# Side-chain swaps in an antibody against a four-helix bundle protein

The antibody Fv studied here covers a mostly helical surface of a bacterial four-helix bundle protein, where lysines, arginines and acidic residues lie beside a hydrophobic patch.

Target sequence: MRTEKSIVYKKAFDFSVRIVNLHKYLSDEKREYTLGKQVLRSGTSIGANIREGLEGQSRKDFVAKLSIALKEAAETEYWLELLNATEILEERIAKSLLTDVKEIIEILNSIIKTTRNSVDSK

Starting antibody: VH: QVELVQSGAEVKKPGESLKISCKGSGYTFTDYDIGWVRQAPGKGLEWMGIIDPVDSSDRYSPSFQGQVTISADKSISTAYLQWSSLKASDTAMYYCARAVSTGTDWYFDYWGQGTLVTVSS VL: DIALTQPASVSGSPGQSITISCTGTSSGLKGNAKISWYQQHPGKAPKLMIYENSKRPSGVSNRFSGSKSGNTASLTISGLQAEDEADYYCSSLDLFIRDLVFGGGTKLTVL

A model of the two together, with the target as the first chain:
Amino acid sequence: MRTEKSIVYKKAFDFSVRIVNLHKYLSDEKREYTLGKQVLRSGTSIGANIREGLEGQSRKDFVAKLSIALKEAAETEYWLELLNATEILEERIAKSLLTDVKEIIEILNSIIKTTRNSVDSK
Amino acid sequence: QVELVQSGAEVKKPGESLKISCKGSGYTFTDYDIGWVRQAPGKGLEWMGIIDPVDSSDRYSPSFQGQVTISADKSISTAYLQWSSLKASDTAMYYCARAVSTGTDWYFDYWGQGTLVTVSS
Amino acid sequence: DIALTQPASVSGSPGQSITISCTGTSSGLKGNAKISWYQQHPGKAPKLMIYENSKRPSGVSNRFSGSKSGNTASLTISGLQAEDEADYYCSSLDLFIRDLVFGGGTKLTVL
Repeated sequence: MRTEKSIVYKKAFDFSVRIVNLHKYLSDEKREYTLGKQVLRSGTSIGANIREGLEGQSRKDFVAKLSIALKEAAETEYWLELLNATEILEERIAKSLLTDVKEIIEILNSIIKTTRNSVDSK
Repeated sequence: QVELVQSGAEVKKPGESLKISCKGSGYTFTDYDIGWVRQAPGKGLEWMGIIDPVDSSDRYSPSFQGQVTISADKSISTAYLQWSSLKASDTAMYYCARAVSTGTDWYFDYWGQGTLVTVSS
Repeated sequence: DIALTQPASVSGSPGQSITISCTGTSSGLKGNAKISWYQQHPGKAPKLMIYENSKRPSGVSNRFSGSKSGNTASLTISGLQAEDEADYYCSSLDLFIRDLVFGGGTKLTVL
């Protein structure tokens, strides 16, 4: 049975695939290279940091890596909102991507809270 | 052996509600997504949506967003497709299928037998 | 949004090889997307024949092969048999929108 940890990694990887294709769209269709590069870095870093946390040797290292992933998710949310507000990215697509990243944020917050409670009661 | 068994055929009137089911067996239900596919009489396959039964997260085709509800109950290895108010244009065969979801693909390796829904005035 | 175009029908004689094409309408997503193929006999559920462009599930004859080049995928059936007469659908995940798309289907007739 899959755990909450493996679920968030799957969602973050799938989101990273979307972000790579968003970057291609921004470059090829909108000729937007600057904001596209920013959202690519932050969006793909979410899954990378989750993967590092899953490979970590301690619960404190795990929380630290997931906290970095959470920061990257929040930054990605900002870029998506900016791209929509400037009409570079249409609302239907932006809303879909924002829904995905907000779900990841909610799961990351839940995991971090649960893991911190376990560390603190140690 | 992997098996997806769907609920039986339905004959309904416009405006009625309906919930059809898809029960998986022979595998760990929570390891795979479940997709729903529509096929109107004499027509092709149309993807309706997909659900991860672990957390009930779902994604709908734009054509079906707001038209149907997909849900799952992992405790009984069952996925559902439901309408709050059927239309005659909802007359179709409805398939559930087990989805293998990768970062770059969704494909359906096992399919239910189908549920025929007939909506007539 | 991507759409997948297939010929409405193809035909062949027993023993021959035939190819069914599947072409995307958007070139921007073709490079990363994978194609699957489904066979559907009348009154039956579809069956997965090819996934990830060219892979066959266990139990699918090696007479069925798949390929993808650029924006076009192909399903090739060699040594055509009467039981191959069916409808064939390609599918792909639009990686940007994350919508699964089916082609319109191809009716294969074995003469």

All structures and outcomes are computed, and none has been checked by experiment. Numbering runs sequentially along each chain, without an antibody numbering scheme. Antibody residues are marked heavy or light, and all others belong to the target. Each variant is made from, and compared with, the best so far, called the working design.

## Light p.Phe96Leu

What happens when leucine replaces this CDR-L3 phenylalanine? Predicted affinity stays about level, and the swap is not kept. Light Leu96 retains the backbone hydrogen bond to Arg18 and the packing against Tyr25 and Ile93, but loses Asn21 and Leu22. A new salt bridge from light Asp99 to Arg92 may offset that loss.

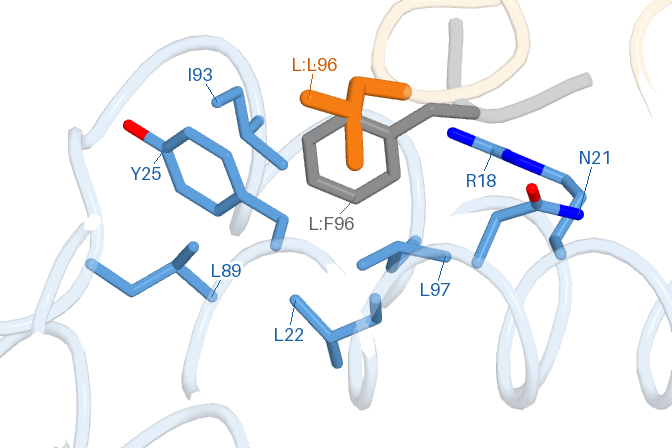
Light p.Phe96Leu, old side chain gray and new orange, with target Arg18, Asn21, Leu22, Tyr25 and Ile93 in blue. Here and below, any dashes link polar atoms that lie close in one sampled model; the discussion ignores those that don't recur across predictions.

## Heavy p.Asp31Glu / light p.Arg98His

How does a longer acid in CDR-H1 combine with histidine in CDR-L3? Predicted affinity falls. Heavy Asp31 only grazes Met1, whereas light Arg98 lies against Asp14 and Arg18 and forms a salt bridge with Asp14. Histidine, shorter and mostly neutral, probably cannot keep that bridge, but the variant has no reliable pose and neither swap is isolated.

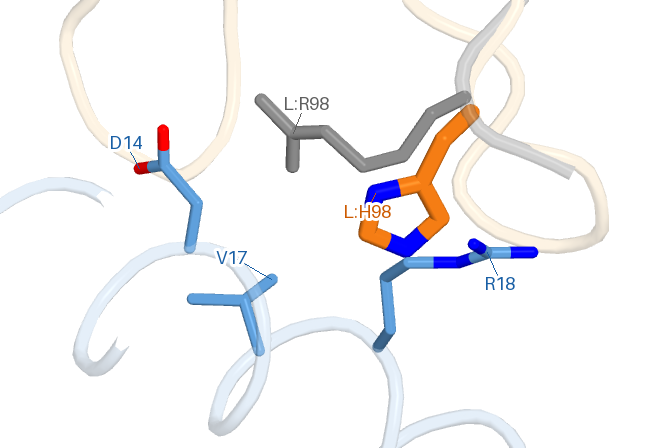
Light p.Arg98His, overlaid on the earlier pose, near target Asp14, Val17 and Arg18.

## Light p.Asp99Glu

Does one more methylene in this CDR-L3 acid matter? Predicted affinity rises sharply, and this becomes the working design. Light Asp99 has no lasting target contact, while light Glu99 forms a salt bridge with Arg92. The extra reach likely lets the charges pair more easily.

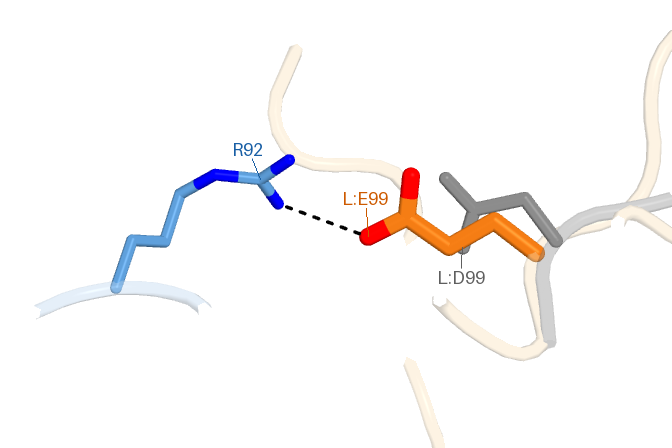
Light p.Asp99Glu beside target Arg92.

## Light p.Leu95Ile

What comes of exchanging this CDR-L3 leucine for its isomer? The swap lowers predicted affinity. Light Leu95 rests on Val17 and Asn21; isoleucine keeps Asn21 and adds a backbone hydrogen bond to Arg18. Despite new heavy-chain polar contacts, light Phe96 loses Leu22 and light Arg98 loses Asp14, suggesting that branching nearer the backbone shifts the loop.

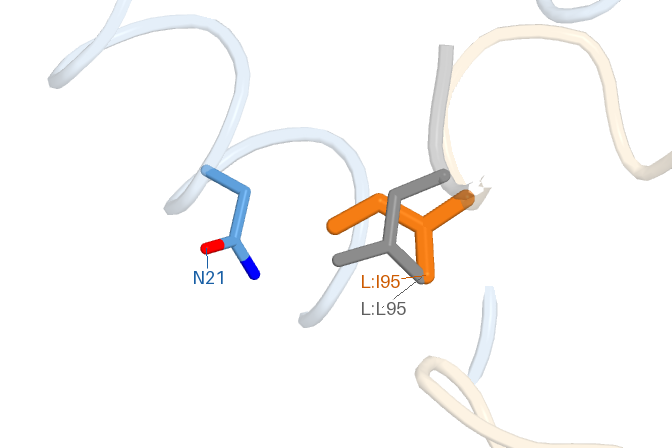
Light p.Leu95Ile near target Asn21, with the old binder overlaid on the new pose.

## Heavy p.Ser57Thr

How does threonine compare with serine in CDR-H2? Predicted affinity falls. Heavy Thr57 keeps serine's hydrogen bond to Lys11 and adds one to Glu103, so the contacts do not explain the decline.

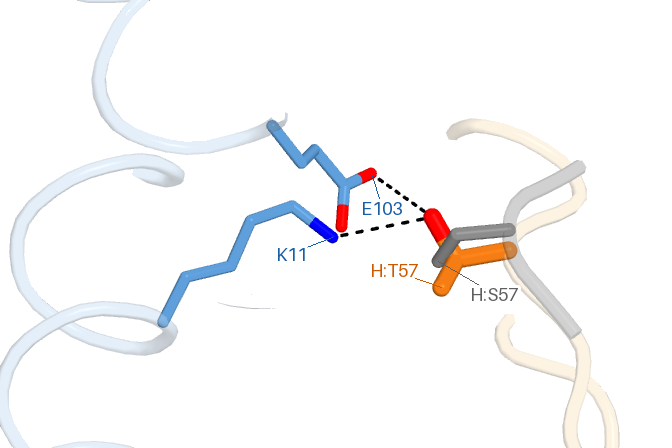
Heavy p.Ser57Thr with target Lys11 and Glu103.

## Light p.Phe96Tyr / p.Arg98Tyr

What do two tyrosines do in CDR-L3? Together they reduce predicted affinity. Light Tyr96 keeps Arg18, Tyr25 and Ile93 but loses Asn21 and Leu22, and uncharged light Tyr98 keeps Arg18 but loses Asp14. Light Ile97 gains Arg92 and Ser96 as light Leu95 leaves Val17. Either swap could be responsible.

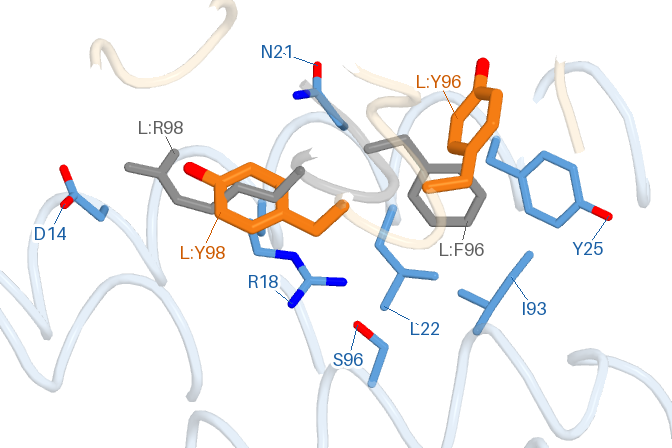
Light p.Phe96Tyr / p.Arg98Tyr among target Asp14, Arg18, Asn21, Leu22, Tyr25 and Ile93.

## Heavy p.Gly103Val

What if valine takes this CDR-H3 glycine's place? Predicted affinity falls steeply. Heavy Gly103 just brushes Phe13, Asp14 and Val17, and the variant cannot be placed with confidence. A branched side chain may be too bulky this close to the helix.

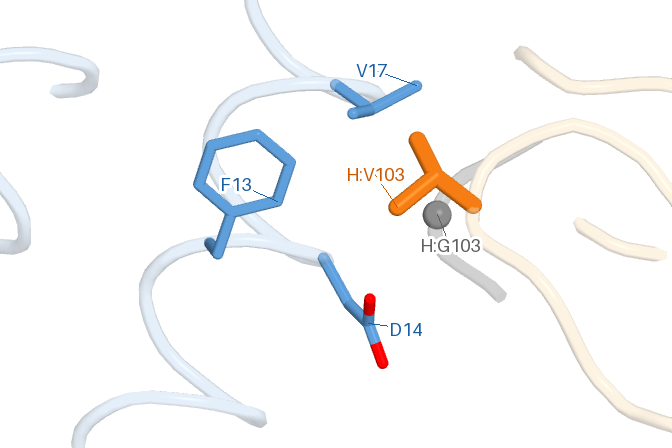
Heavy p.Gly103Val facing target Phe13, Asp14 and Val17.

## Light p.Arg98Met

How does methionine fare in place of this arginine? A fall in predicted affinity follows. Light Met98 still lies along Arg18 but gives up the packing and salt bridge with Asp14. Light Leu95 also loses Val17 and Asn21, though light Ile97 gains Arg92. A long, flexible side chain alone seems insufficient.

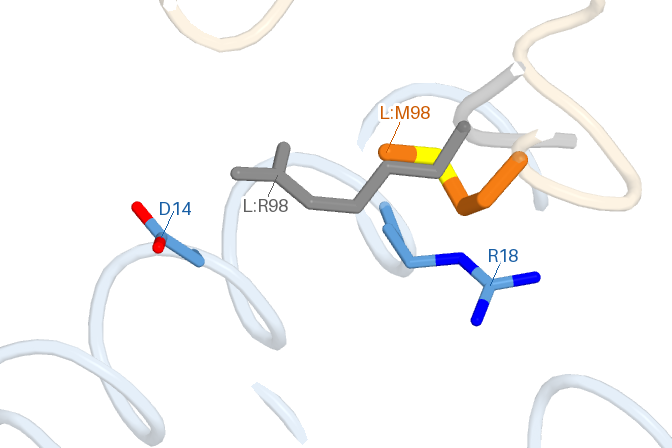
Light p.Arg98Met next to target Asp14 and Arg18.

## Heavy p.Asp33Trp / light p.Arg98Glu

What results from tryptophan in CDR-H1 with glutamate in CDR-L3? Predicted affinity falls a long way, and no dependable pose emerges. In the working design, heavy Asp33 only skims Arg2, while light Arg98 pairs with Asp14. Glutamate could repel Asp14 and tryptophan could crowd the interface, but their effects cannot be separated.

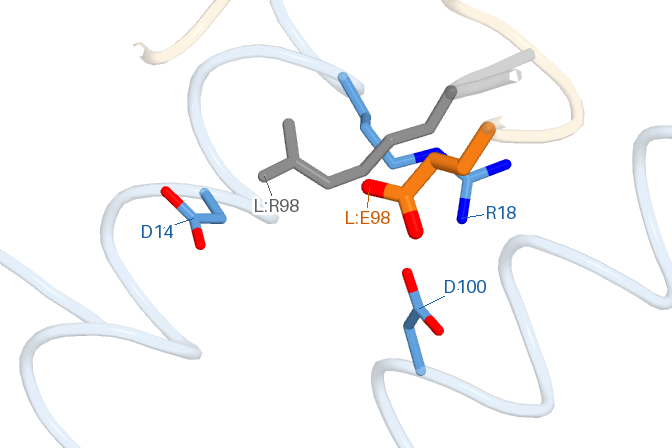
Light p.Arg98Glu with target Asp14, Arg18 and Asp100.

## Light p.Leu95Arg

What is the effect of arginine at light position 95? Predicted affinity goes down. Light Arg95 trades packing on Val17 and Asn21 for a salt bridge with Glu29. Light Asn32 and light Ile97 gain contacts, but light Phe96 loses Asn21 and Leu22, and light Arg98 stops packing against Asp14 and nears the like charge of Arg18. The new bridge apparently does not repay this disturbance.

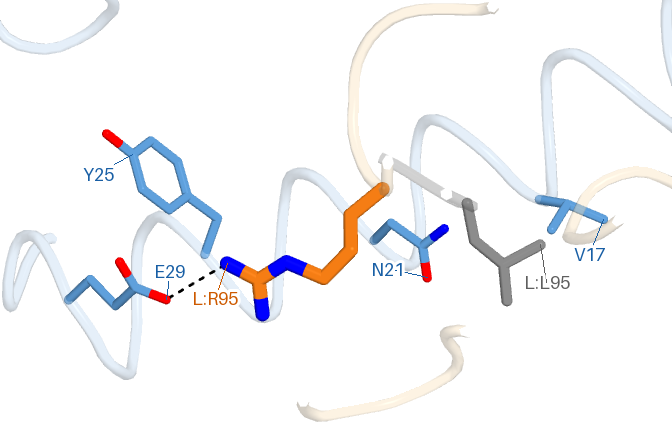
Light p.Leu95Arg among target Val17, Asn21, Tyr25 and Glu29.

## Light p.Arg98Lys

Does it matter whether lysine or arginine carries this positive charge? With lysine, predicted affinity falls sharply. The pose is too uncertain to show what becomes of the Asp14 and Arg18 contacts. Arginine's flat guanidinium group may offer reach and hydrogen-bond geometry that lysine lacks.

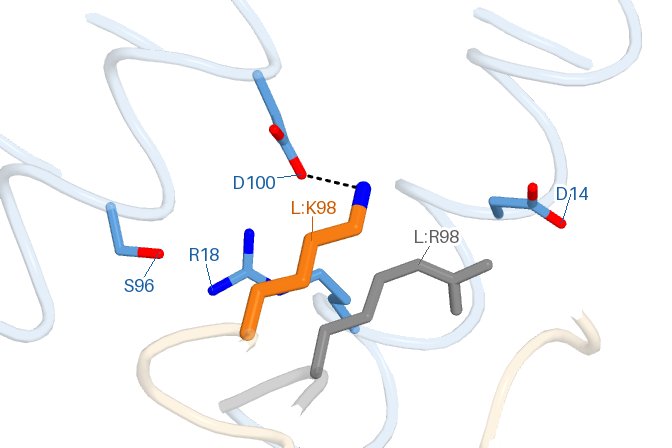
Light p.Arg98Lys near target Asp14, Arg18, Ser96 and Asp100.

## Heavy p.Arg59Lys / light p.Phe96Tyr

How do lysine in CDR-H2 and tyrosine in CDR-L3 perform together? They bring a large fall in predicted affinity, with no trustworthy pose. Heavy Arg59 bridges to Asp100 despite lying near Arg18, and light Phe96 covers the hydrophobic patch. A weaker bridge, an awkwardly placed hydroxyl or both could account for the result.

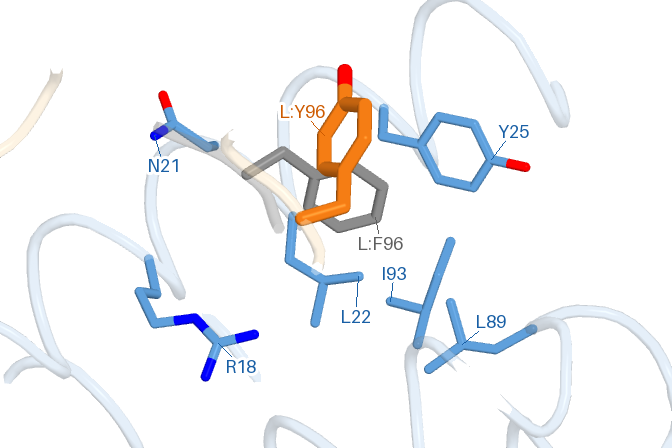
Light p.Phe96Tyr with target Arg18, Asn21, Leu22, Tyr25 and Ile93.

## Light p.Ile97Leu

What comes of exchanging this CDR-L3 isoleucine for leucine? Predicted affinity rises greatly, and the swap joins light Glu99 in the working design. Light Leu97 keeps the packing against Ile93 and adds a backbone hydrogen bond to Arg18. Heavy Ser57 gains a hydrogen bond to Glu103, while light Leu95 loses Asn21. Moving the branch outward may let the backbone settle closer to Arg18.

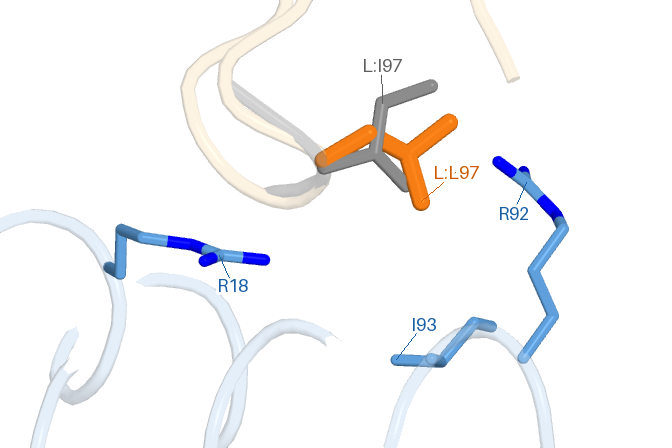
Light p.Ile97Leu beside target Arg18, Arg92 and Ile93.

## Light p.Leu97Ala / p.Arg98Ser

What happens with alanine and serine at these neighboring positions? Predicted affinity drops heavily. Light Ala97 keeps the backbone bond to Arg18 but loses Ile93, and light Ser98 touches Arg18 but loses Asp14. The short side chains probably surrender more than is regained when heavy Arg59 picks up Ser96 and light Leu95 recovers Asn21. Each swap's share is unknown.

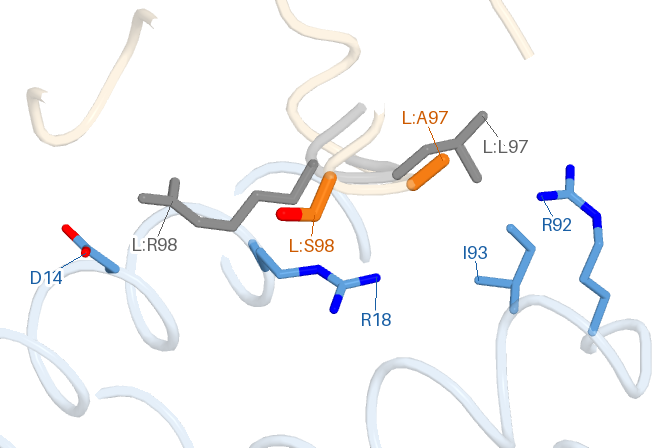
Light p.Leu97Ala / p.Arg98Ser with target Asp14, Arg18, Arg92 and Ile93.

## Heavy p.Gly103Ser

How does serine compare with the CDR-H3 glycine? Predicted affinity is essentially unchanged, so glycine stays. Heavy Gly103 now makes a backbone hydrogen bond to Asp14. Serine also bonds to Asp14 and leans on Phe13, but heavy Ser57 loses Glu103, so gain and loss may cancel.

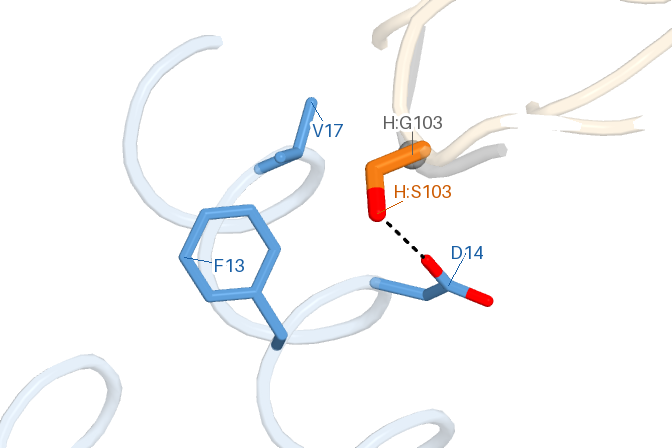
Heavy p.Gly103Ser facing target Phe13, Asp14 and Val17.

## Heavy p.Asp31Trp

What does tryptophan do at heavy position 31? Predicted affinity falls steeply. Heavy Asp31 has no persistent contact, tryptophan merely grazes Met1, and heavy Pro62 gains packing against Arg92. These contacts leave the fall unexplained.

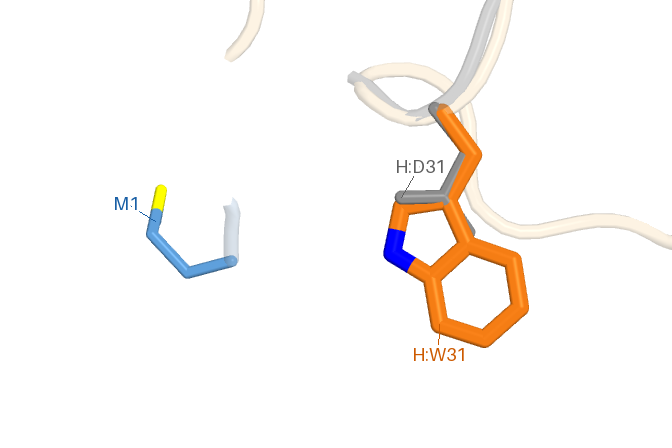
Heavy p.Asp31Trp near target Met1.

## Heavy p.Gly103Ala / light p.Phe96Leu

How does alanine in CDR-H3 combine with leucine in CDR-L3? Predicted affinity rises, and both swaps are kept. In place of glycine's backbone bond, heavy Ala103 nestles against Phe13, Asp14 and Val17, while light Leu96 preserves the phenylalanine's contacts. Light Leu97 gains Arg92, light Leu95 trades Val17 for Asn21, and heavy Ser57 loses Glu103. Alanine's methyl plausibly fills a small gap, but neither swap is tested alone in this background.

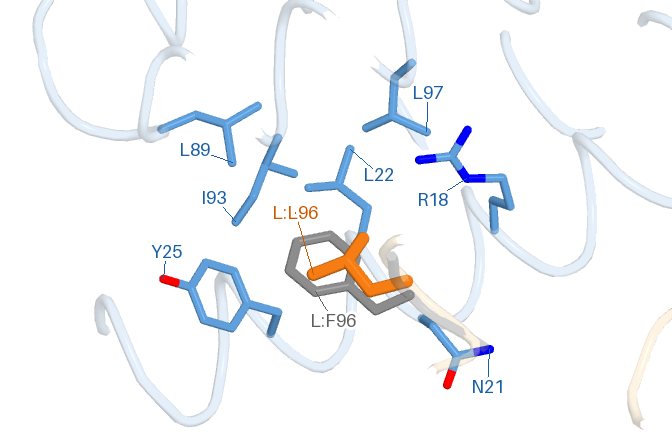
Light p.Phe96Leu among target Arg18, Asn21, Leu22, Tyr25 and Ile93.

## What this target wants from a binder

The best design overall carries heavy p.Gly103Ala and light p.Phe96Leu / p.Ile97Leu / p.Asp99Glu, with predicted affinity far above the start and a confidently modelled interface.

Final antibody: VH: QVELVQSGAEVKKPGESLKISCKGSGYTFTDYDIGWVRQAPGKGLEWMGIIDPVDSSDRYSPSFQGQVTISADKSISTAYLQWSSLKASDTAMYYCARAVSTATDWYFDYWGQGTLVTVSS VL: DIALTQPASVSGSPGQSITISCTGTSSGLKGNAKISWYQQHPGKAPKLMIYENSKRPSGVSNRFSGSKSGNTASLTISGLQAEDEADYYCSSLDLLLRELVFGGGTKLTVL

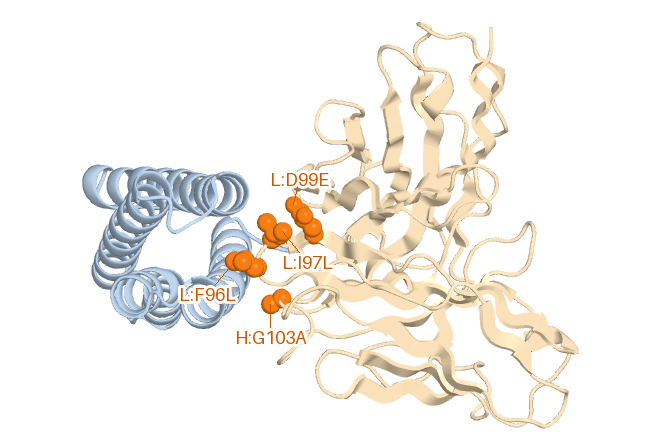
The final complex, target pale blue and binder pale orange, with side chains that differ from the start as orange spheres.

The predictions favor a CDR-L3 with hydrophobic residues followed by charged ones. Light Leu95 meets Asn21, leucine or phenylalanine at light 96 covers Leu22, Tyr25 and Ile93, and light Leu97 lies against Arg92 and Ile93. Light 98 does best as arginine, paired with Asp14, and light 99 as glutamate, long enough to join light Asp1 at Arg92.

On the heavy chain, they favor a small residue at 103, with alanine in the best design. Heavy Asp52, Asp55 and Arg59 pair with the target's Arg2, Lys11 and Asp100 respectively, and heavy Ser57 hydrogen-bonds to Lys11.

The predictions argue against replacing light Arg98, even with lysine, and against arginine at light 95 or tryptophan at heavy 31. They also disfavor side chains that branch next to the backbone at light 95 and 97 and at heavy 57 and 103.